Designing a minibinder for a DUF1292 domain-containing protein

The starting design is a 71-residue minibinder that lays its first and third helices against a DUF1292 domain-containing protein from Bacillota.

Starting design: NSQISKKKLERNKEIIKKFRKAGVLPDLFKGGPEAMKQDIKKLKKFAKKEKDKDAIRLLFVYIWLLEQELN

Target: MDDKFKVVDENNLEHDAEVITAFTYKNKDYLVYSVDSDEENSNILVSRLVKDGEGYDIIEDIEDNDERQEVQNAVKEILSSIE

In silico complex, binder last:
């Protein structure tokens, strides 16, 4: 997966995205990325990273609130482990 | 793709170590809500002065995590 990519919103509008980090948690792959970043602001999102039928990386929304909370905690633990 | 991710991970580690040594990243998640709100303000102020876009994105990951803890 490229570090810079496009995401499409519900209105079919493209947004610039950039990878921050990726990790595996409970046998699922996740991506932390920024969307529509400028010099003063950065919108942070996290999504599942999966393969499509062609083998390419795609992102999926995490709709389950419990999963989203667990993944957020996993990001916290990863960053806190860096000394 | 995995090679790009490894380089990104190593750069992120270097940036985070630099922030810890500079005192930018105190124990962000050990305070109560008032301390977290002050940490968010401090991190946003630091992000405005930062010129390295990778560093800015990492600061906003910390801000994002603090904001999730408050909600």

Helix 1 reaches from the target strand carrying Glu18 and Ile20 to the target's tail at Ile82 and Glu83. Helix 3 covers target Ile20, Ile44 and Val46 and meets the target helix bearing Gln72, Lys76 and Leu79. Below, residues belong to the binder unless marked as the target's, and the parent is the best design so far. All structures and binding effects here come from computation, not experiment.

1. Problem: What happens on changing Arg57 to Leu and Phe60 to Tyr, both in helix 3? Solution: Predicted binding is about the same, so the parent stays. Leu57 still touches target Glu18 and Ile20 but gives up target Ser34 and the salt bridge to target Glu18. Lys53 takes over that bridge, and the Tyr60 hydroxyl bonds to the backbone of target Glu40, so gains may offset losses.

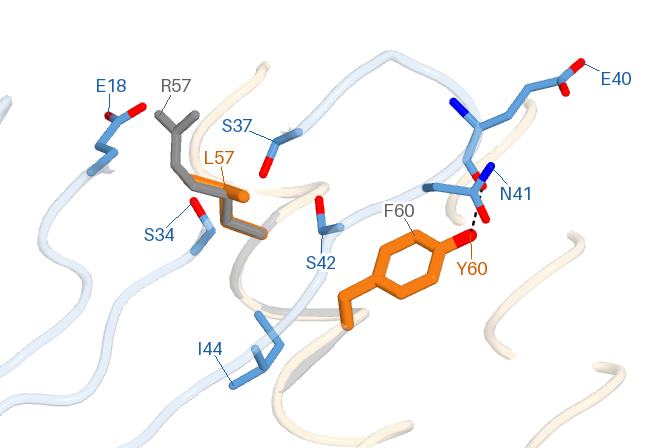
Arg57 to Leu and Phe60 to Tyr, with old side chains gray, new ones orange, and target residues, including Glu18, Glu40 and Ile44, blue. Each close-up shows one of several predicted models, with close polar atoms joined by dashes; the text counts only contacts that most of the models share.

2. Problem: What follows from Asn12 to Tyr in helix 1, with Arg57 to Pro and Val61 to Ala in helix 3? Solution: Modelled binding hardly moves, and the mutant is set aside. Tyr12 preserves the hydrogen bond to the backbone of target Ile20 and reaches target Ile82. Pro57 loses the salt bridge, and the small Ala61 only grazes target Ile20 and Ile44. The binder shifts, exchanging some contacts at the target's tail for others at target Thr21, Ala22 and Glu39, which may compensate.

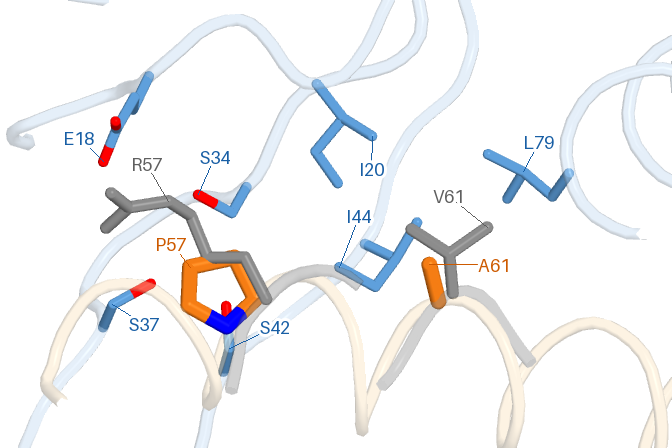
Arg57 to Pro and Val61 to Ala near target Glu18, Ile20, Ile44 and Leu79.

3. Problem: How do Arg20 to Gln in helix 1 and Phe60 to Trp fare? Solution: The pair is predicted to weaken binding and is dropped. Arg20 donates hydrogen bonds to the backbone of target Leu79 and Ile82, whereas the shorter, neutral Gln20 keeps only the latter. Trp60 retains the old ring's contacts and bonds to the backbone of target Glu40. This casts suspicion on losing arginine, though tryptophan's bulk could also matter.

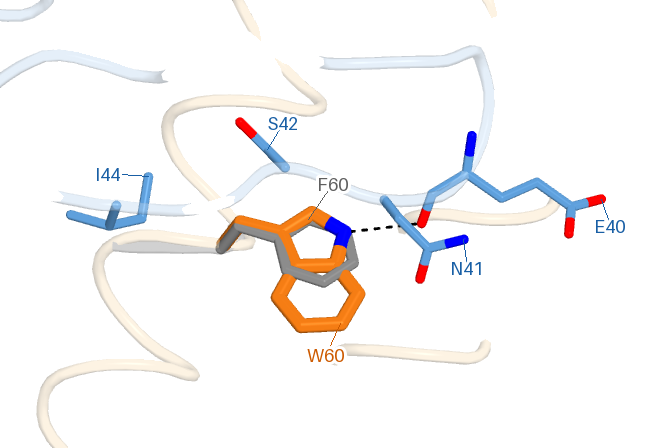
Phe60 to Trp beside target Glu40, Asn41, Ser42 and Ile44.

4. Problem: What about Asn12 to Phe with Phe60 to Ile? Solution: This mutant is predicted to weaken binding greatly, and the parent stands. Its placement on the target is too uncertain to read new contacts. Chemically, Phe12 cannot make asparagine's side-chain hydrogen bond to target Ile20, and Ile60 lacks the flat ring that lies along target Glu40 to Ser42. Either loss could contribute.

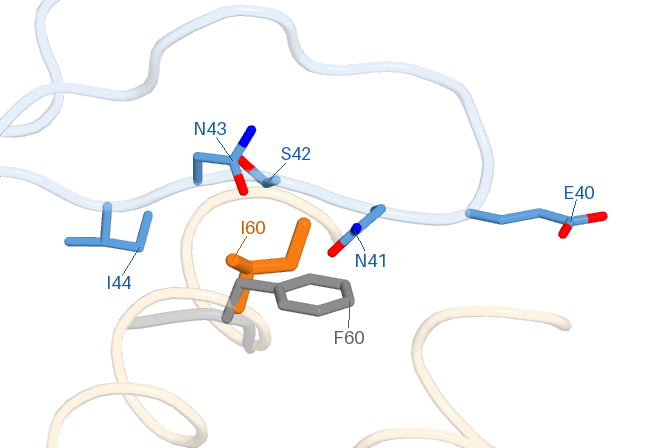
Phe60 to Ile, with the mutant laid onto the parent's pose, beside target Glu40 through Ile44.

5. Problem: What comes of Lys13 to Ile, Ala47 to Arg and Tyr62 to Ser, one in each helix? Solution: Predicted binding weakens sharply, so none is kept. Ile13 still meets target Ile82, and Arg47, like alanine, only skims the target's acidic loop. Ser62 nearly loses target Leu79, and Lys17 leaves target Glu83. Removing a ring from a hydrophobic leucine is a plausible cause, but is not tested alone.

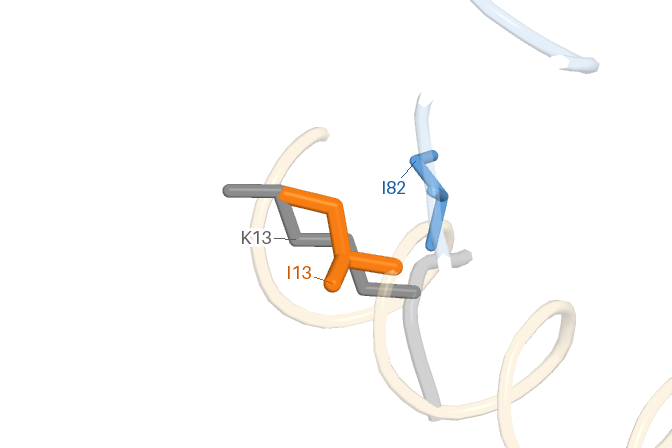
Lys13 to Ile next to target Ile82.

6. Problem: What if Pro26 to Lys, in the loop after helix 1, joins Arg57 to Leu and Phe60 to Tyr? Solution: The combination is predicted to strengthen binding and becomes the parent. Leu57 again rests on target Glu18 and Ile20, Tyr60 bonds to the backbone of target Glu40, and Trp64 now reaches target Val75. Only Lys26 distinguishes this from mutant 1, so it appears to tip the balance. Contacts do not explain why, since neither residue at position 26 steadily touches the target.

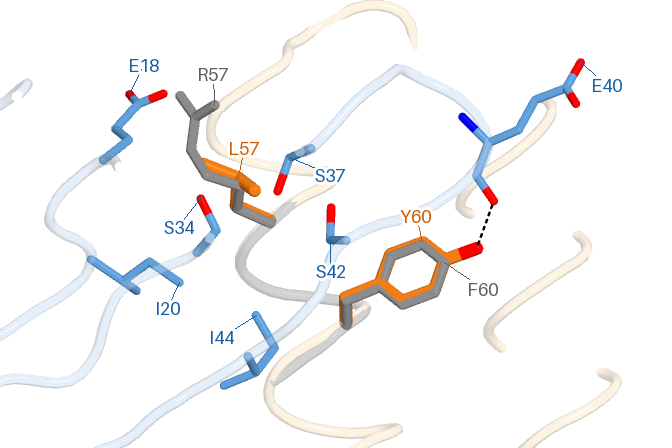
Arg57 to Leu and Phe60 to Tyr among target Glu18, Ile20, Glu40 and Ile44.

7. Problem: What does Tyr62 to Phe do in helix 3? Solution: Computed binding is essentially unchanged, and tyrosine stays. Either ring sits against target Leu79, suggesting that the hydroxyl is dispensable. New contacts from Arg20 to the backbone of target Ser80 and from Val61 to target Leu79 bring no evident benefit.

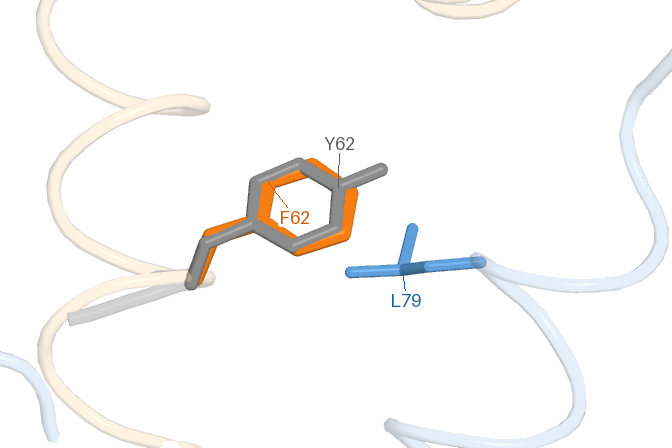
Tyr62 to Phe beside target Leu79.

8. Problem: How does Glu69 to Gln, late in helix 3, turn out? Solution: It leaves predicted binding about level and is not adopted. The salt bridge to target Lys76 dwindles to a faint touch, and Leu57 slips off target Glu18. Water competes for exposed charges, which may explain why this bridge seems to add little.

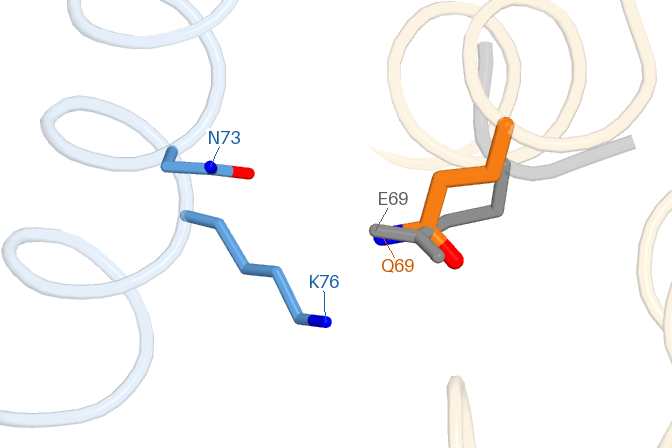
Glu69 to Gln near target Asn73 and Lys76.

9. Problem: What is the effect of Asn1 to Ser at the N-terminus and Ser5 to Ile in helix 1? Solution: Together they are predicted to strengthen binding, and both carry forward. Neither old residue has a lasting target contact, while Ser1 brushes target Met1 and Ile5 brushes target Ala22. Isoleucine may extend the hydrophobic surface, but such light contacts explain little, and the credit cannot be divided.

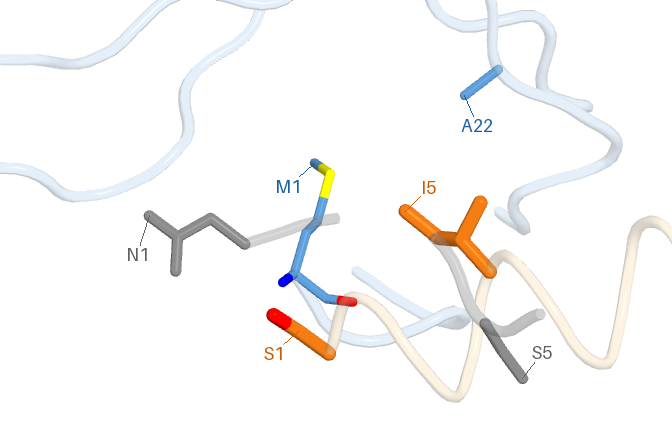
Asn1 to Ser and Ser5 to Ile near target Met1 and Ala22, with the old binder laid onto the new pose.

10. Problem: What results from Lys13 to Met in helix 1 and Lys53 to Val in helix 3? Solution: Binding is predicted to weaken, so the lysines remain. Met13 maintains contact with target Ile82, but Val53 cannot form the salt bridge to target Glu18, and Tyr60 loses target Asn41. With Arg57 already gone, that bridge may be worth more than relieving the repulsion between Lys53 and target Lys4, although Met13 could share the blame.

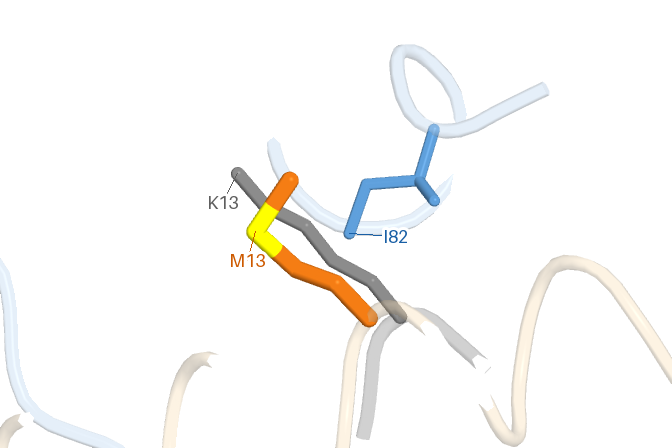
Lys13 to Met next to target Ile82.

11. Problem: How does the design respond to Ser1 to Leu, plus Leu9 to Tyr and Asn12 to Phe in helix 1? Solution: A large weakening of binding is predicted, and the mutant is discarded. Leu1 makes only glancing contacts, and position 9 trades target Thr21 for target Ile82. Phe12 touches target Ile20 without bonding to its backbone, while Arg20 loses its bond to target Leu79. Both Phe12 mutants fare badly and the Tyr12 mutant holds level, hinting that this position's hydrogen bond matters, though each carries other mutations.

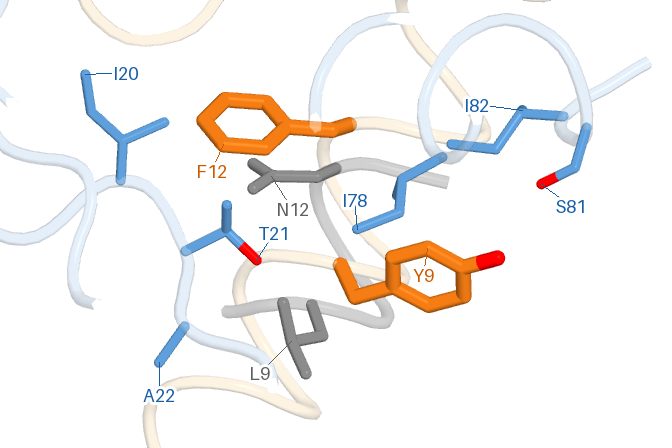
Leu9 to Tyr and Asn12 to Phe among target Ile20, Thr21, Ala22 and Ile82.

12. Problem: What do Asp54 to Lys and Tyr60 to His do in helix 3? Solution: They are predicted to weaken binding, and neither is retained. Lys54 turns repulsion from target Glu18 into a salt bridge. However, the smaller His60 loses the backbone bond to target Glu40 and contact with target Asn41, and Ile4 leaves target Asp3. These losses may outweigh the improved charge pairing.

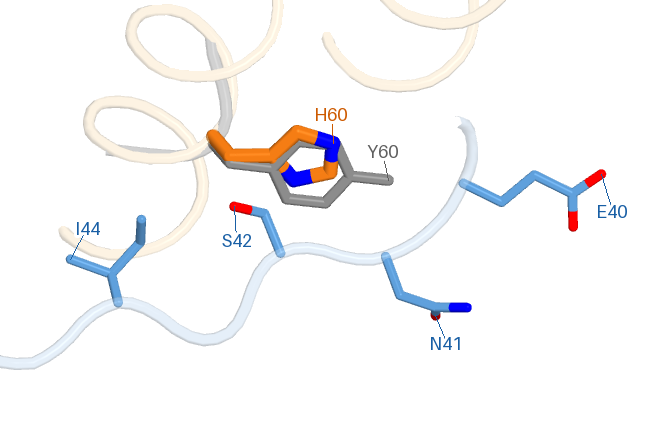
Tyr60 to His beside target Glu40, Asn41, Ser42 and Ile44.

13. Problem: What if Arg20 to Gln accompanies Leu57 to Ala? Solution: Modelled binding weakens greatly, leaving the parent in place. Gln20 again misses the backbone of target Leu79, although Tyr62 now bonds there. Ala57 keeps target Ile20 but falls short of target Glu18, and Lys13 loses target Ile82. Shortening both side chains may loosen both helices at once.

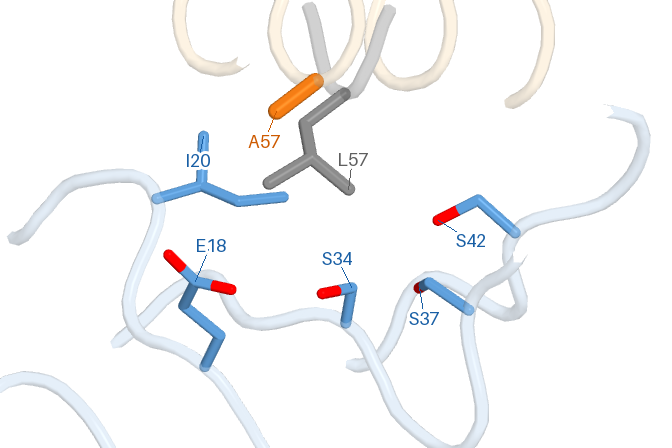
Leu57 to Ala near target Glu18, Ile20 and Ser34.

14. Problem: What follows from Phe29 to Asp in the loop and Leu65 to Tyr in helix 3? Solution: The pair is predicted to weaken binding severely and is rejected. Phe29 and Leu65 both lie against target Lys76, yet Asp29 scarcely reaches it despite the opposite charge. Tyr65 loses target Val75, Glu69 loses its salt bridge, and Arg20 releases target Leu79. This patch may prefer snug nonpolar cover, including over the lysine's hydrocarbon stem.

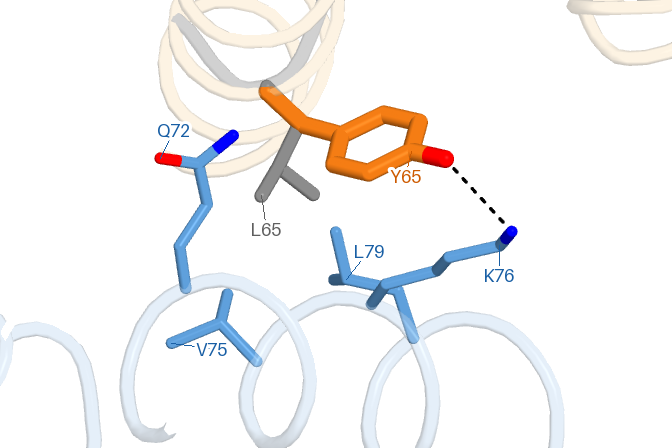
Leu65 to Tyr among target Gln72, Val75, Lys76 and Leu79.

15. Problem: How does Leu9 to Gln fare in helix 1? Solution: It is predicted to strengthen binding and gives a new parent. Leucine leans on target Thr21, whereas glutamine hydrogen-bonds to the backbone of target Ala22. Satisfying a polar group on the target's strand probably supplies the gain, even though Lys8 stops resting against target Val19.

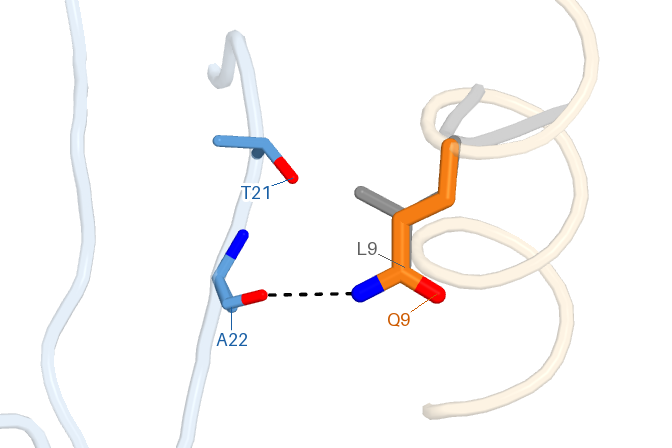
Leu9 to Gln beside target Thr21 and Ala22.

16. Problem: What happens with Gln68 to Ser in helix 3? Solution: Expected binding stays much the same, so glutamine remains. Serine keeps a hydrogen bond to target Gln72 but loses the longer side chain's surface contact, which apparently contributes little.

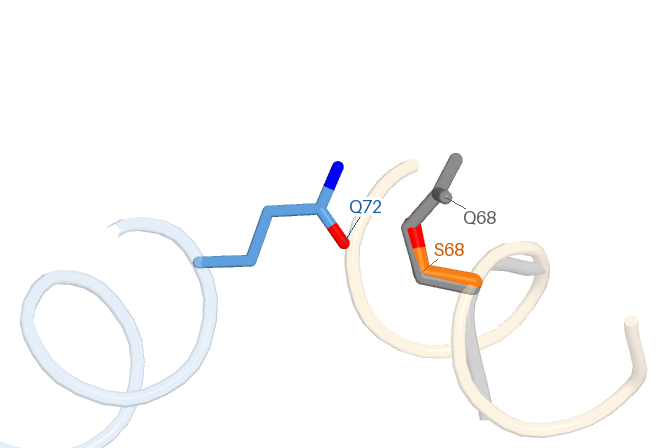
Gln68 to Ser next to target Gln72.

17. Problem: What happens with Gln68 to Lys? Solution: No appreciable change in binding is predicted, and the parent is kept. Lysine lies along target Gln72 without the hydrogen bond. Taken with serine, this suggests a tolerant position where either kind of contact can be spared.

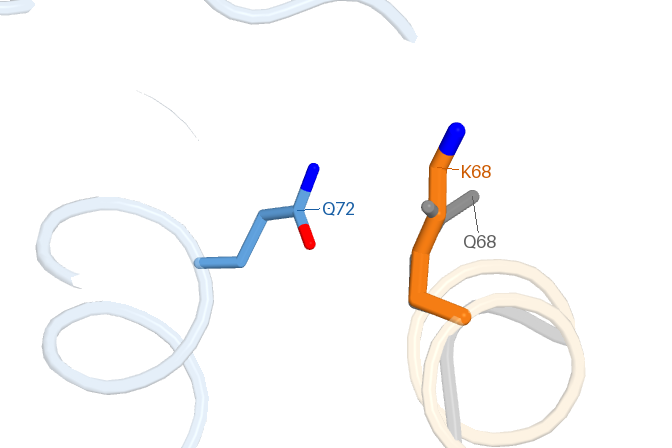
Gln68 to Lys next to target Gln72.

The best design is mutant 15, which is predicted to bind far more strongly than the start, with a confidently modelled interface. It carries Asn1 to Ser, Ser5 to Ile, Leu9 to Gln, Pro26 to Lys, Arg57 to Leu and Phe60 to Tyr.

Final design: SSQIIKKKQERNKEIIKKFRKAGVLKDLFKGGPEAMKQDIKKLKKFAKKEKDKDAILLLYVYIWLLEQELN

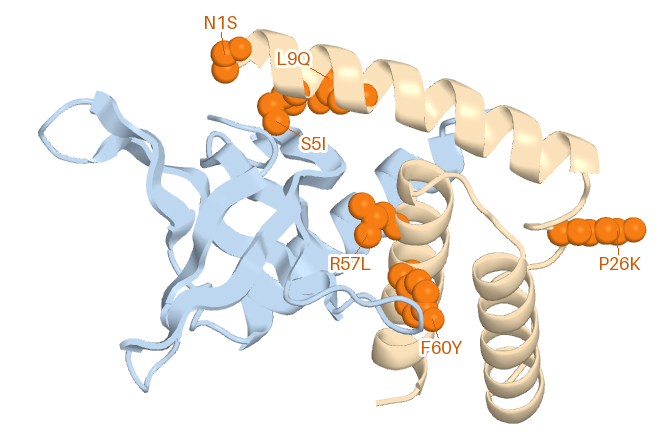
The whole final complex, with the target pale blue, the binder pale orange, and side chains that differ from the start as orange spheres.

On helix 1, the predictions favor side chains that hydrogen-bond to the target's backbone: Gln9 to target Ala22, Asn12 to target Ile20, and Arg20 to target Leu79 and Ile82. Of these, only Gln9 is supported by a mutation made alone.

On helix 3, they favor a largely hydrophobic face, with Leu57, Val61 and Trp64 over target Ile20, Ile44 and Val46, tyrosine or phenylalanine at position 60, and a ring at position 62 against target Leu79. Leu65 and the loop's Phe29 cover the patch at target Val75 and Lys76, and Lys53 offers target Glu18 a positive partner. Positions 68 and 69 tolerate the substitutions tried.

The predictions argue against phenylalanine at position 12, glutamine at 20, valine at 53, tryptophan, isoleucine or histidine at 60, serine at 62, and more polar replacements at 29 and 65. Each of these warnings comes from combined mutations, so it marks a risk rather than an established cause.